Scientist: A phenylalanine stands out from a loop beside the helices of our target, a DUF1798 family protein from Bacillaceae. The binder is a nanobody, numbered sequentially along its chain.

Target: MDKSFILEQTKKLIEYNHRADEIFEQVKAEGKERDFYSEVKPFADDVHLLAREWAEAVKSWMKVESLSYLYPLQVDQAADNISNVAIQAFYPKTSLSRFKSHVQSVEFTLQNILREAERKLK

Starting binder: QVQLVETGGGLVQPGGSLRLSCTASGFISHILYTTWYRQAPGKQRELVAVIFFNVDITNYTDSVRGRFTISRDNTKNMVYLQMNSLKPEDTAVYYCNVFLSDSWGQGTQVTVSS

The two are predicted to dock like this:
Amino acid sequence: MDKSFILEQTKKLIEYNHRADEIFEQVKAEGKERDFYSEVKPFADDVHLLAREWAEAVKSWMKVESLSYLYPLQVDQAADNISNVAIQAFYPKTSLSRFKSHVQSVEFTLQNILREAERKLK
Amino acid sequence: QVQLVETGGGLVQPGGSLRLSCTASGFISHILYTTWYRQAPGKQRELVAVIFFNVDITNYTDSVRGRFTISRDNTKNMVYLQMNSLKPEDTAVYYCNVFLSDSWGQGTQVTVSS
């Protein structure tokens, strides 16, 4: 288990979460769905693959170190949520309040894991 | 590993209907979406429809919107493409594909001729 890899993955997921939020703002403002093959698929695939790899790495890390206020279920939920957010961002009919709630929940978990990774690696 | 089999194609007159089936077998956890593509002779494979499994979202290419419906039967691990108001332009081999699959099945031929 490579703690610097977990640090980099978590930072990238935070970046993806912010990008999804930006995409949704644009999509909601335009009121038009985006093309699946050229826009939705590349982003959704990348987010989902990284989220799954990240979740497994973090859970393996949790087996050997005590992380404050973090449980494996929260890691899995964050991975599921960011995967869904990455798709929903491209569709203007997505509920604004539910989307923002999921983005915020993902952000909270990612920032906690980032904090623990920075503390324990340095 | 996922194996995909397309069925339900055939010969139909313009204005007719067909229902295509995509049967997935093997390891199917973490499949994010299923797609239908089609390829007419001498043309590039083009997207027809997509269904996302964990969210309530379907989408279609403009030429089939309102005529085709993609759906899923979770109890049977099947995805369908209901094709109504078929036109000669819909003549193609239809393929289903899943998240991250780089391999294609043999497809199912749909022929719409007057």
């Amino acid at each position: 288990m490579d703690k610097s890899f977990i640090l980099e993955q978590t930072k990238k997921l935070i970046e993806y979460n912010h990008r999804a939020d930006e995409i949704f703002e644009q999509v909601k403002a335009e009121g038009k769905e985006r093309d699946f093959y050229s826009e939705v698929k590349p982003f959704a695939d990348d987010v989902h693959l990284l989220a799954r790899e990240w979740a497994e790495a973090v859970k393996s890390w949790m087996k050997v170190e005590s992380l404050s206020y973090l449980y494996p279920l929260q890691v899995d939920q964050a991975a599921d949520n960011i995967s869904n957010v990455a798709i929903q961002a491209f569709y203007p009919k997505t509920s604004l309040s539910r989307f923002k709630s999921h983005v915020q929940s993902v952000e909270f978990t990612l920032q906690n894991i980032l904090r623990e990774a920075e503390r324990k690696l340095k | 590993q996922v194996q995909l089999v397309e069925t339900g194609g055939g010969l139909v007159q313009p204005g007719g209907s067909l229902r295509l089936s995509c049967t997935a077998s093997g390891f199917i956890s973490h499949i994010l979406y299923t797609t239908w593509y089609r390829q007419a002779p001498g043309k590039q494979r083009e997207l027809v429809a997509v269904i996302f499994f964990n969210v309530d979202i379907t989408n279609y290419t403009d030429s089939v919107r309102g005529r085709f419906t993609i759906s899923r039967d979770n109890t049977k691990n099947m995805v369908y493409l209901q094709m109504n108001s078929l036109k000669p332009e819909d003549t193609a081999v239809y393929y289903c594909n899943v998240f991250l699959s780089d391999s294609w099945g043999q497809g199912t031929q749909v022929t719409v001729s007057s």

How do they meet?

Colleague: That phenylalanine, target F36, is surrounded by binder Y33, T35, L47, V50 and F52. Nearby, CDR1 and CDR3 lie against the target helix carrying D45 and H48, while CDR2 covers I87, Q88 and Y91. All structures and outcomes here are computed, with a model judging the interface in place of any measurement.

Scientist: What does T35→V do in the binder's CDR1?

Colleague: The modelled interface holds level, so the starting design remains our template, the best so far. Valine touches target F36 as the similarly shaped threonine does, suggesting the hydroxyl is dispensable. Binder H30 loses its hydrogen bond to target R52 at no evident cost.

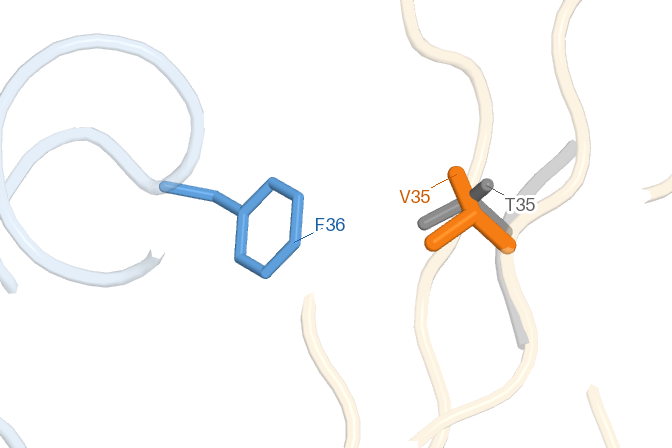
T35→V beside target F36, with the old side chain gray, the new one orange and target residues blue. Each close-up shows one of several predicted models, with close polar atoms joined by dashes; a bond that most other predictions lack is treated as absent in the text.

Scientist: And H30→R, V55→I and L100→G together, one in each CDR?

Colleague: That variant is less likely to bind, by the model. Arginine gives up the histidine's hydrogen bonds to target H48 and R52, and glycine leaves target L49, though isoleucine adds target I87. Arginine near positive R52 is a plausible problem, but no mutation is isolated.

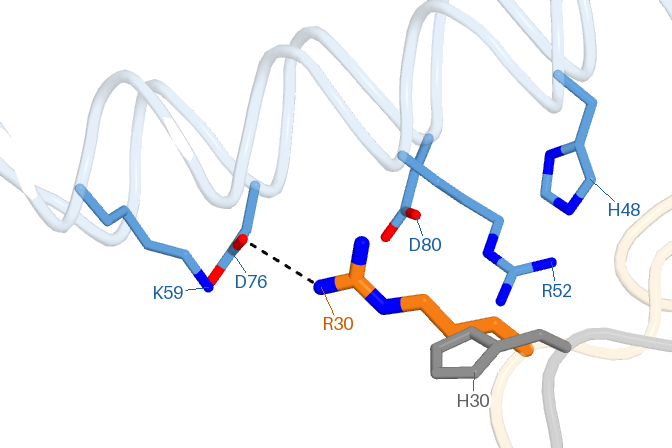
H30→R with target H48, R52 and D80.

Scientist: What about F52→T in CDR2?

Colleague: The prediction is essentially unchanged, and the template stays. Threonine keeps target I87 but loses the ring's contacts with F36 and Y91. Binder N59 now touches F36 and hydrogen-bonds to Y91, which may compensate.

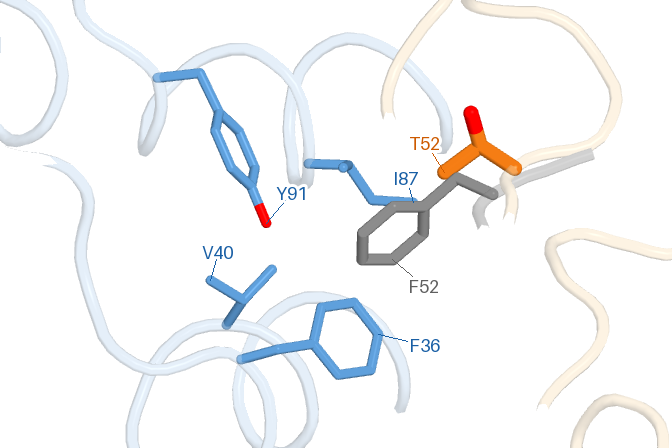
F52→T among target F36, V40, I87 and Y91.

Scientist: Suppose we make Y33→R in CDR1.

Colleague: It is computed to be strongly unfavorable, with no reliable binding pose. Tyrosine rests against target F36 and hydrogen-bonds to K41 and D45. Arginine could in principle pair with D45, but it lacks the aromatic ring and would bring positive charge near K41.

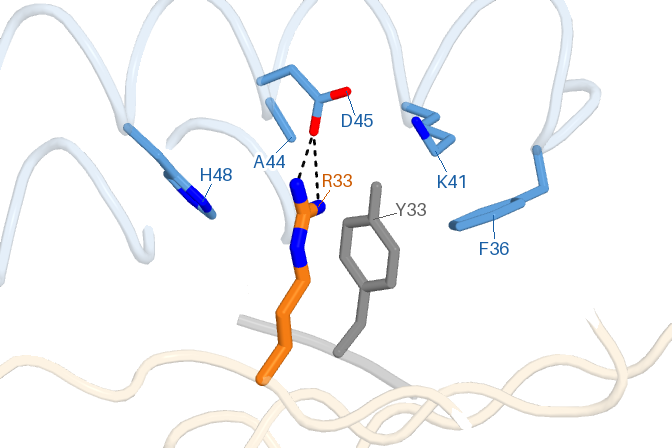
Y33→R with target F36, K41 and D45.

Scientist: How does N54→E fare in CDR2?

Colleague: It is computed to be neutral and isn't kept. Both side chains only graze target N84, so the added charge seems to find no partner.

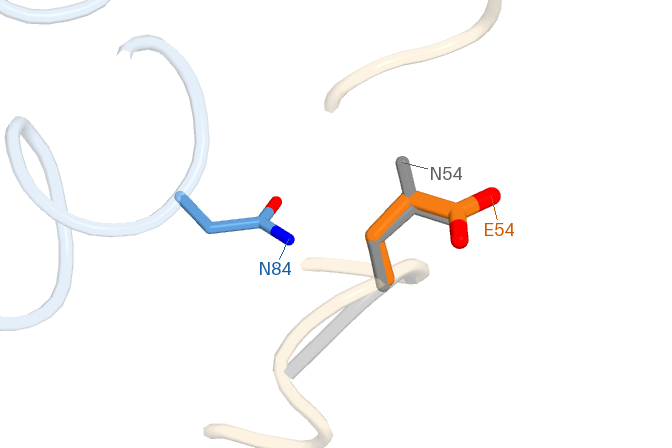
N54→E near target N84.

Scientist: Take V50→M and N59→F in CDR2, with L100→H in CDR3.

Colleague: The variant is about as likely to bind as the template, by the model, and isn't adopted. Methionine keeps target F36 and reaches K41, phenylalanine trades target Y91 for F36 and Y37, and histidine lets go of target L49. Binder Y33, T35 and L47 all lose F36, so the larger side chains appear merely to redistribute the packing.

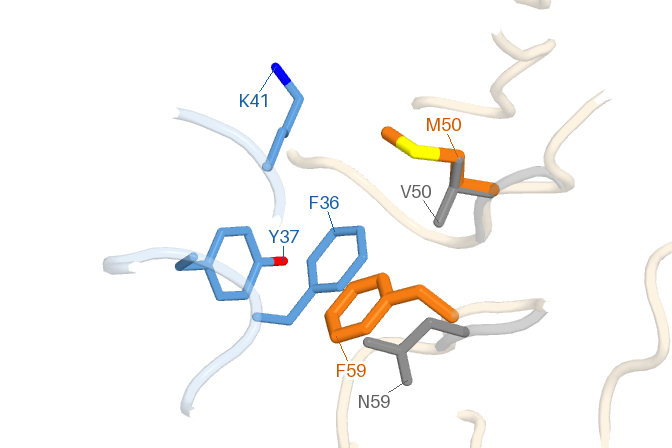
N59→F and V50→M near target F36, Y37 and K41, with the old binder laid onto the new pose.

Scientist: What happens with L32→S in CDR1?

Colleague: The modelled interface deteriorates. Leucine fits among target A44, H48 and I87, whereas serine just brushes H48, and the backbone hydrogen bond from binder H30 to H48 disappears. A small polar group probably leaves this largely hydrophobic patch unfilled.

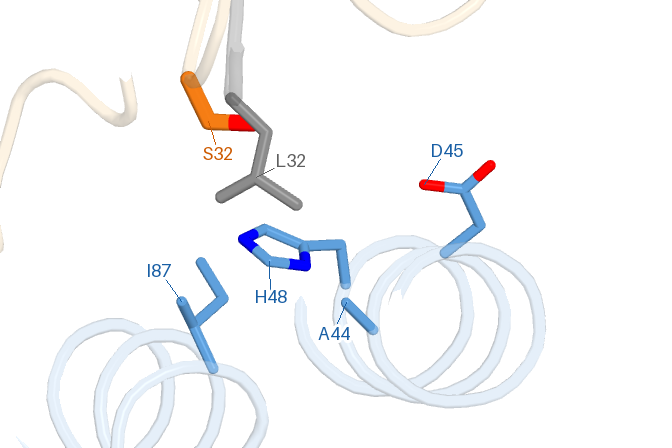
L32→S among target A44, H48 and I87.

Scientist: And L32→W, combined with N54→A and L100→I?

Colleague: That combination is computed to be unfavorable. Tryptophan keeps leucine's partners and adds target S83, while the other two mutations change little locally. However, binder H30 loses its backbone bond to target H48, and binder Y33 and F52 lose target F36 and Y91, respectively. The bulky ring may displace its neighbors, though it isn't tested alone.

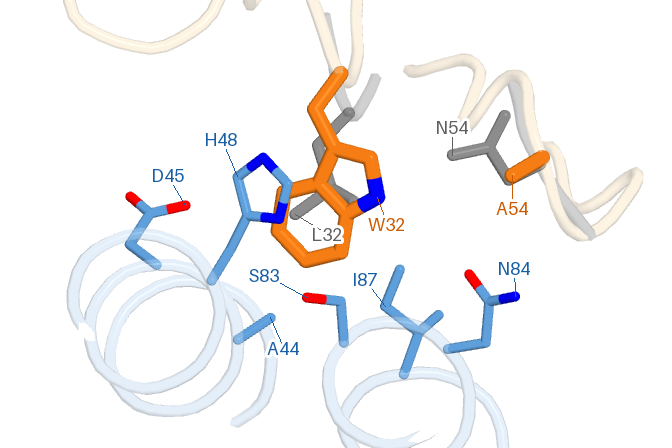
L32→W and N54→A with target A44, H48, S83, N84 and I87.

Scientist: What does F53→T do in CDR2?

Colleague: The modelled interface improves, and this variant becomes the template. Neither residue has a lasting contact with the target, and binder H30 even loses its hydrogen bond to target R52, so the contacts don't explain the gain.

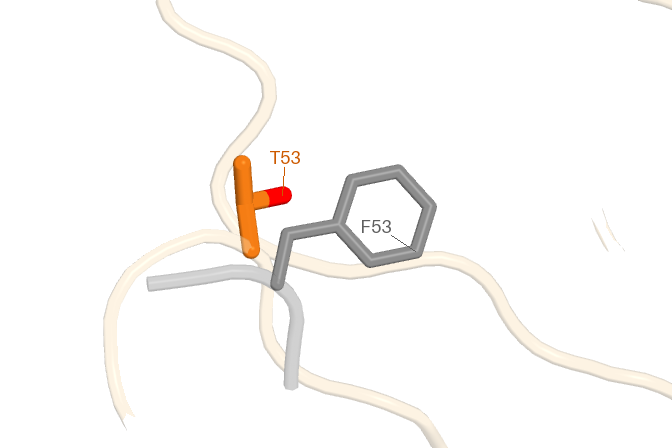
F53→T, with no target residue close enough to be drawn.

Scientist: With T53 in place, how about F99→W in CDR3?

Colleague: It is more likely to bind, by the model, so W99 joins the template. Phenylalanine simply lies against target D45, H48 and L49. Tryptophan keeps the packing with H48 and L49 and hydrogen-bonds to D45. Its ring NH suits a carboxylate, which likely accounts for the gain.

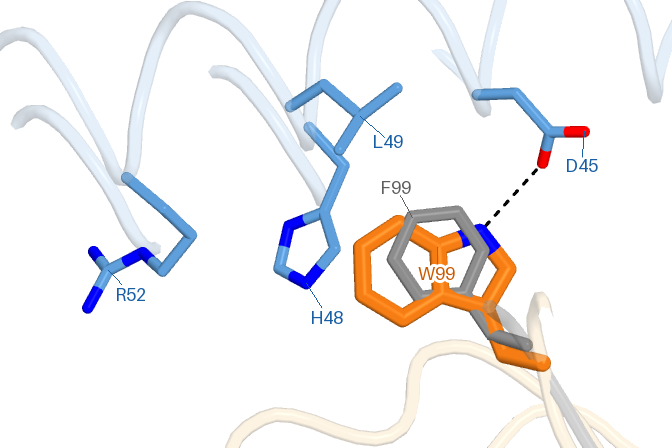
F99→W beside target D45, H48 and L49.

Scientist: Back in CDR2, what about F52→N?

Colleague: This mutation is computed to be unfavorable. Asparagine keeps target I87 but loses F36, as does binder L47. An amide may suit these hydrophobic surroundings poorly. Still, threonine also loses F36 and is tolerated on the earlier template, so the missing ring is not a full explanation.

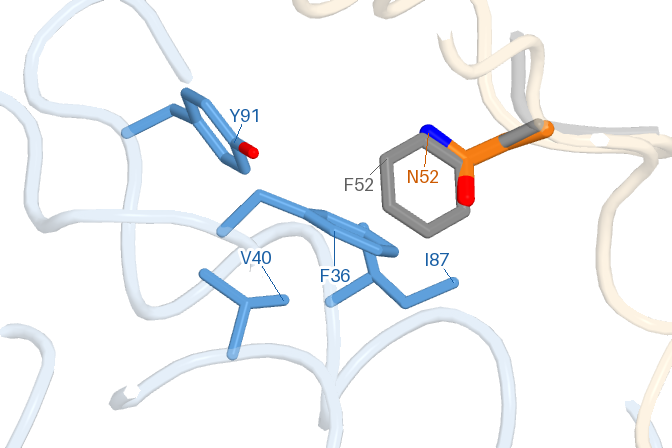
F52→N among target F36, V40, I87 and Y91.

Scientist: Consider L32→Y and Y33→V in CDR1, plus W99→L in CDR3.

Colleague: The modelled interface deteriorates sharply, and no dependable pose emerges. Valine and leucine cannot make the hydrogen bonds that binder Y33 and W99 give target D45, and tyrosine adds bulk near target A44. Any of these could contribute.

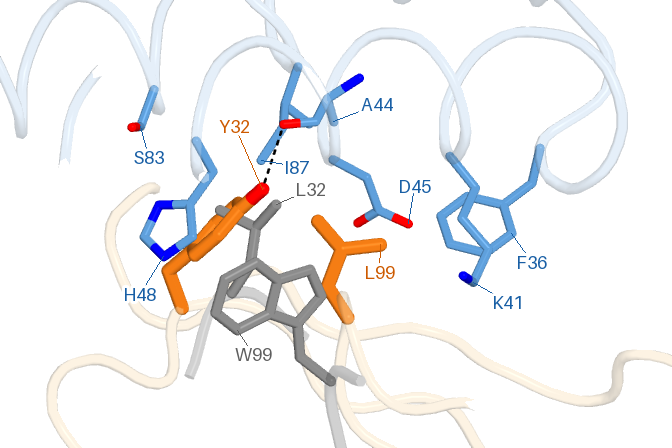
L32→Y and W99→L with target A44, D45, H48 and I87.

Scientist: What comes of V55→N in CDR2?

Colleague: By the model, it is less likely to bind. Valine sits against target N84, I87 and Q88, while asparagine only skims the first two. Despite the target's amides here, compact nonpolar packing seems more useful than another polar group.

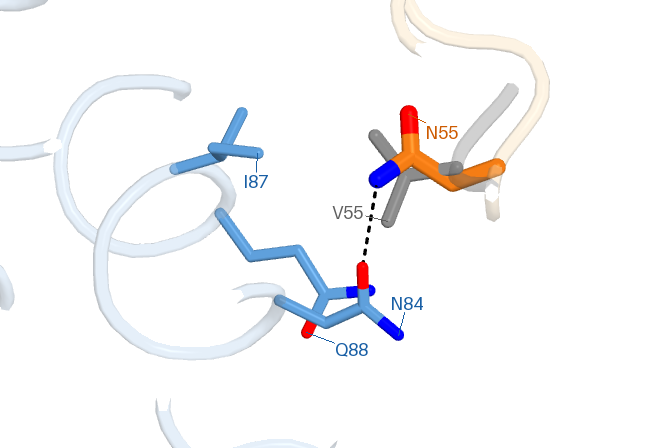
V55→N beside target N84, I87 and Q88.

Scientist: And F52→L in CDR2 with W99→Y and L100→I in CDR3?

Colleague: Together they are computed to be highly unfavorable. Leucine trades target F36 for Y91, and isoleucine leaves target L49. Tyrosine hydrogen-bonds to the backbone of target D45 and L49, replacing tryptophan's bond to the D45 side chain. Binder L32 also loses target A44 and I87, suggesting a shifted pose that can't be pinned on one mutation.

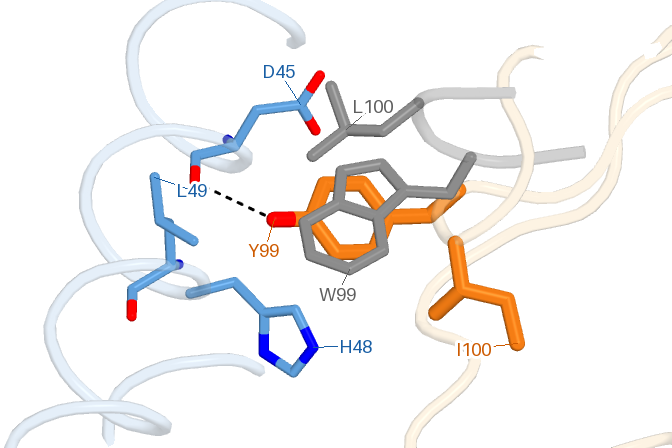
W99→Y and L100→I near target D45, H48 and L49.

Scientist: What if CDR2 takes F52→W, N54→R and N59→S at once?

Colleague: The modelled interface deteriorates, despite new contacts. Tryptophan adds target V40, A44 and Y91, arginine forms a salt bridge with target D80, and serine moves its hydrogen bond from target Y91 to E33. Meanwhile, binder H30 loses its backbone bond to target H48, binder L32 leaves target I87, and binder Y33 stops hydrogen-bonding to target D45. The CDR2 gains apparently come at CDR1's expense.

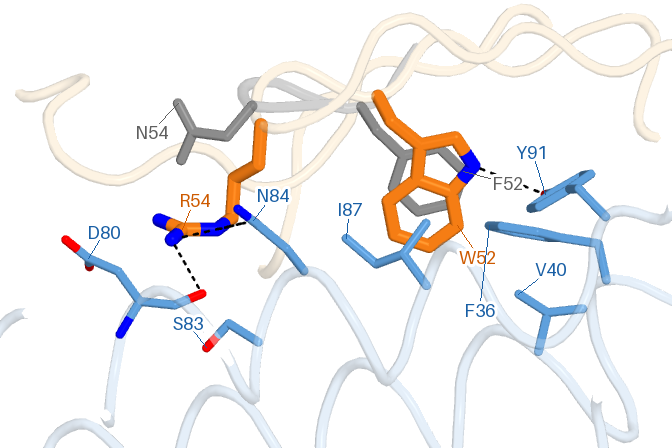
F52→W and N54→R with target F36, V40, D80, N84 and Y91.

Scientist: How does L32→Y do alone?

Colleague: It is much less likely to bind, by the model. Tyrosine keeps target H48 and I87 and hydrogen-bonds to the backbone of S83, but loses A44. Binder H30 and Y33 lose their bonds to target H48 and K41, respectively. Taken with serine and tryptophan, this suggests a spot sized for leucine.

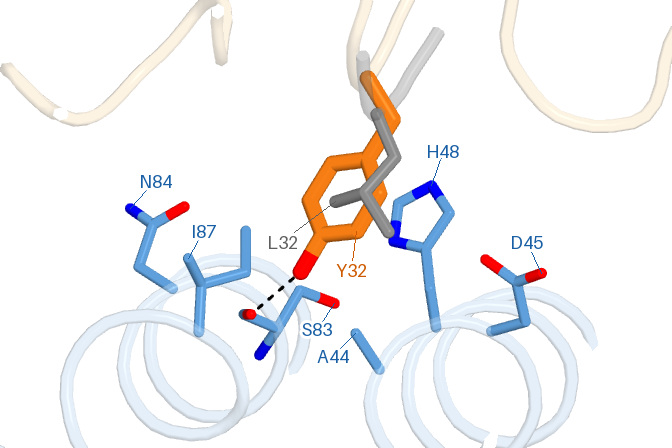
L32→Y among target A44, H48, S83 and I87.

Scientist: What about W99→H in CDR3?

Colleague: The computed effect is unfavorable. Histidine touches and hydrogen-bonds to target H48, but gives up D45 and L49. The smaller ring probably cannot span the stretch of helix that phenylalanine and tryptophan cover.

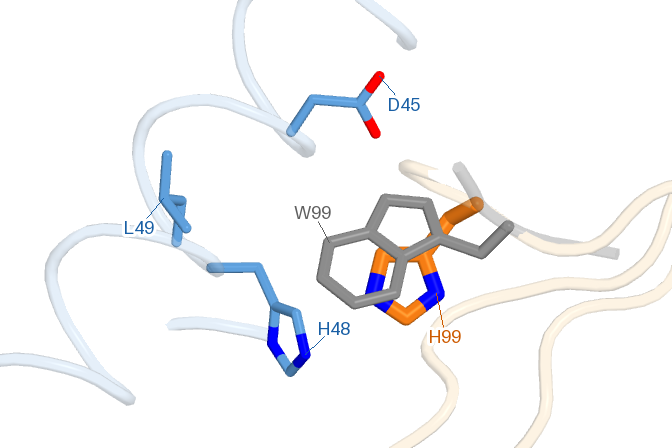
W99→H beside target D45, H48 and L49.

Scientist: Suppose we combine Y33→D, N59→T and L100→I, one per CDR.

Colleague: The variant is far less likely to bind, by the model, which finds no trustworthy pose. Aspartate removes the ring beside target F36 and puts negative charge near target D45. That makes it the chief suspect, although replacing binder N59, which hydrogen-bonds to target Y91, may matter too.

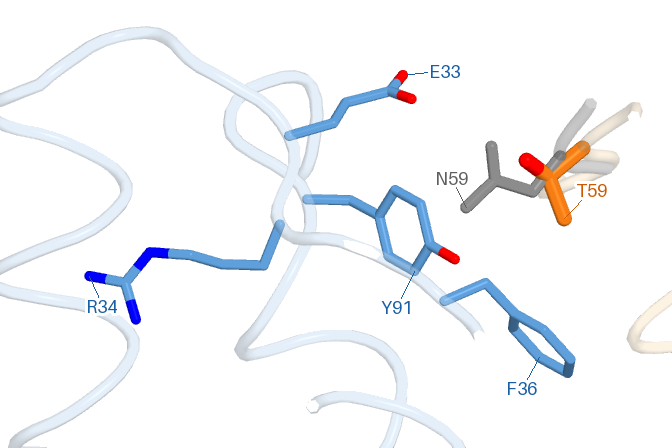
N59→T near target E33, R34, F36 and Y91.

Scientist: And S29→D and I31→P in CDR1, with L100→G in CDR3?

Colleague: The modelled interface improves, and all three enter the template. Positions 29 and 31 have no stable target contact before or after, and glycine gives up target L49. Binder T35 regains target F36, while binder Y33 loses its bond to target K41. Proline might steady the loop, and aspartate might complement target R52 from a distance, but the contacts don't explain the gain or single out a mutation.

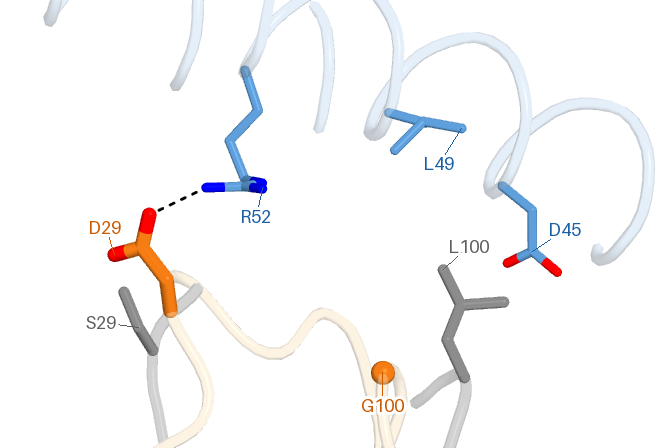
L100→G and S29→D with target D45, L49 and R52.

Scientist: Which design comes out best overall?

Colleague: That last one, carrying S29→D, I31→P, F53→T, F99→W and L100→G. Its interface is confidently predicted, and by the model it is far more likely to bind than the start.

Final binder: QVQLVETGGGLVQPGGSLRLSCTASGFIDHPLYTTWYRQAPGKQRELVAVIFTNVDITNYTDSVRGRFTISRDNTKNMVYLQMNSLKPEDTAVYYCNVWGSDSWGQGTQVTVSS

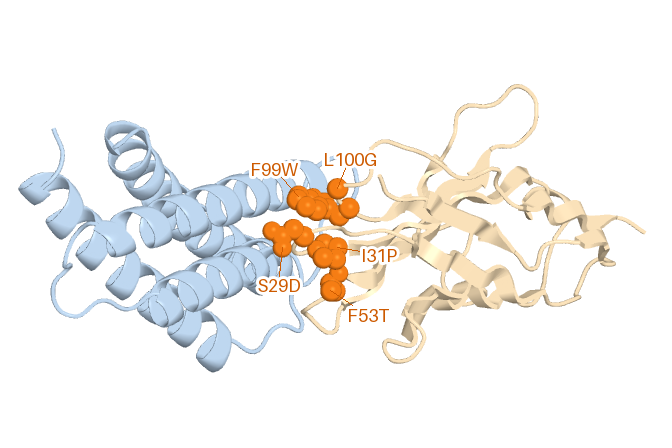
The final complex, with the target pale blue, the binder pale orange and side chains that differ from the start as orange spheres.

Scientist: So what does this target want from a binder?

Colleague: The predictions favor leucine at binder position 32, between target A44, H48 and I87, and tyrosine at 33, against target F36 and hydrogen-bonded to D45. They favor tryptophan at 99, which also bonds to D45 while covering H48. The backbone hydrogen bond from binder H30 to target H48 appears worth preserving, whereas bonds to target R52 and K41 seem expendable.

In CDR2, they favor compact, nonpolar V55 against target N84, I87 and Q88, with F52 spanning target F36 and I87, although threonine passes there on the starting design. Binder positions 35 and 54 tolerate some change, position 100 needn't touch the target, and residues without direct contacts, such as T53, can still matter.

The predictions argue against serine or aromatic rings at binder position 32, charge at 33, asparagine at 52 or 55, and histidine at 99. They also discourage adding contacts elsewhere when doing so loosens CDR1's hold on the target helices.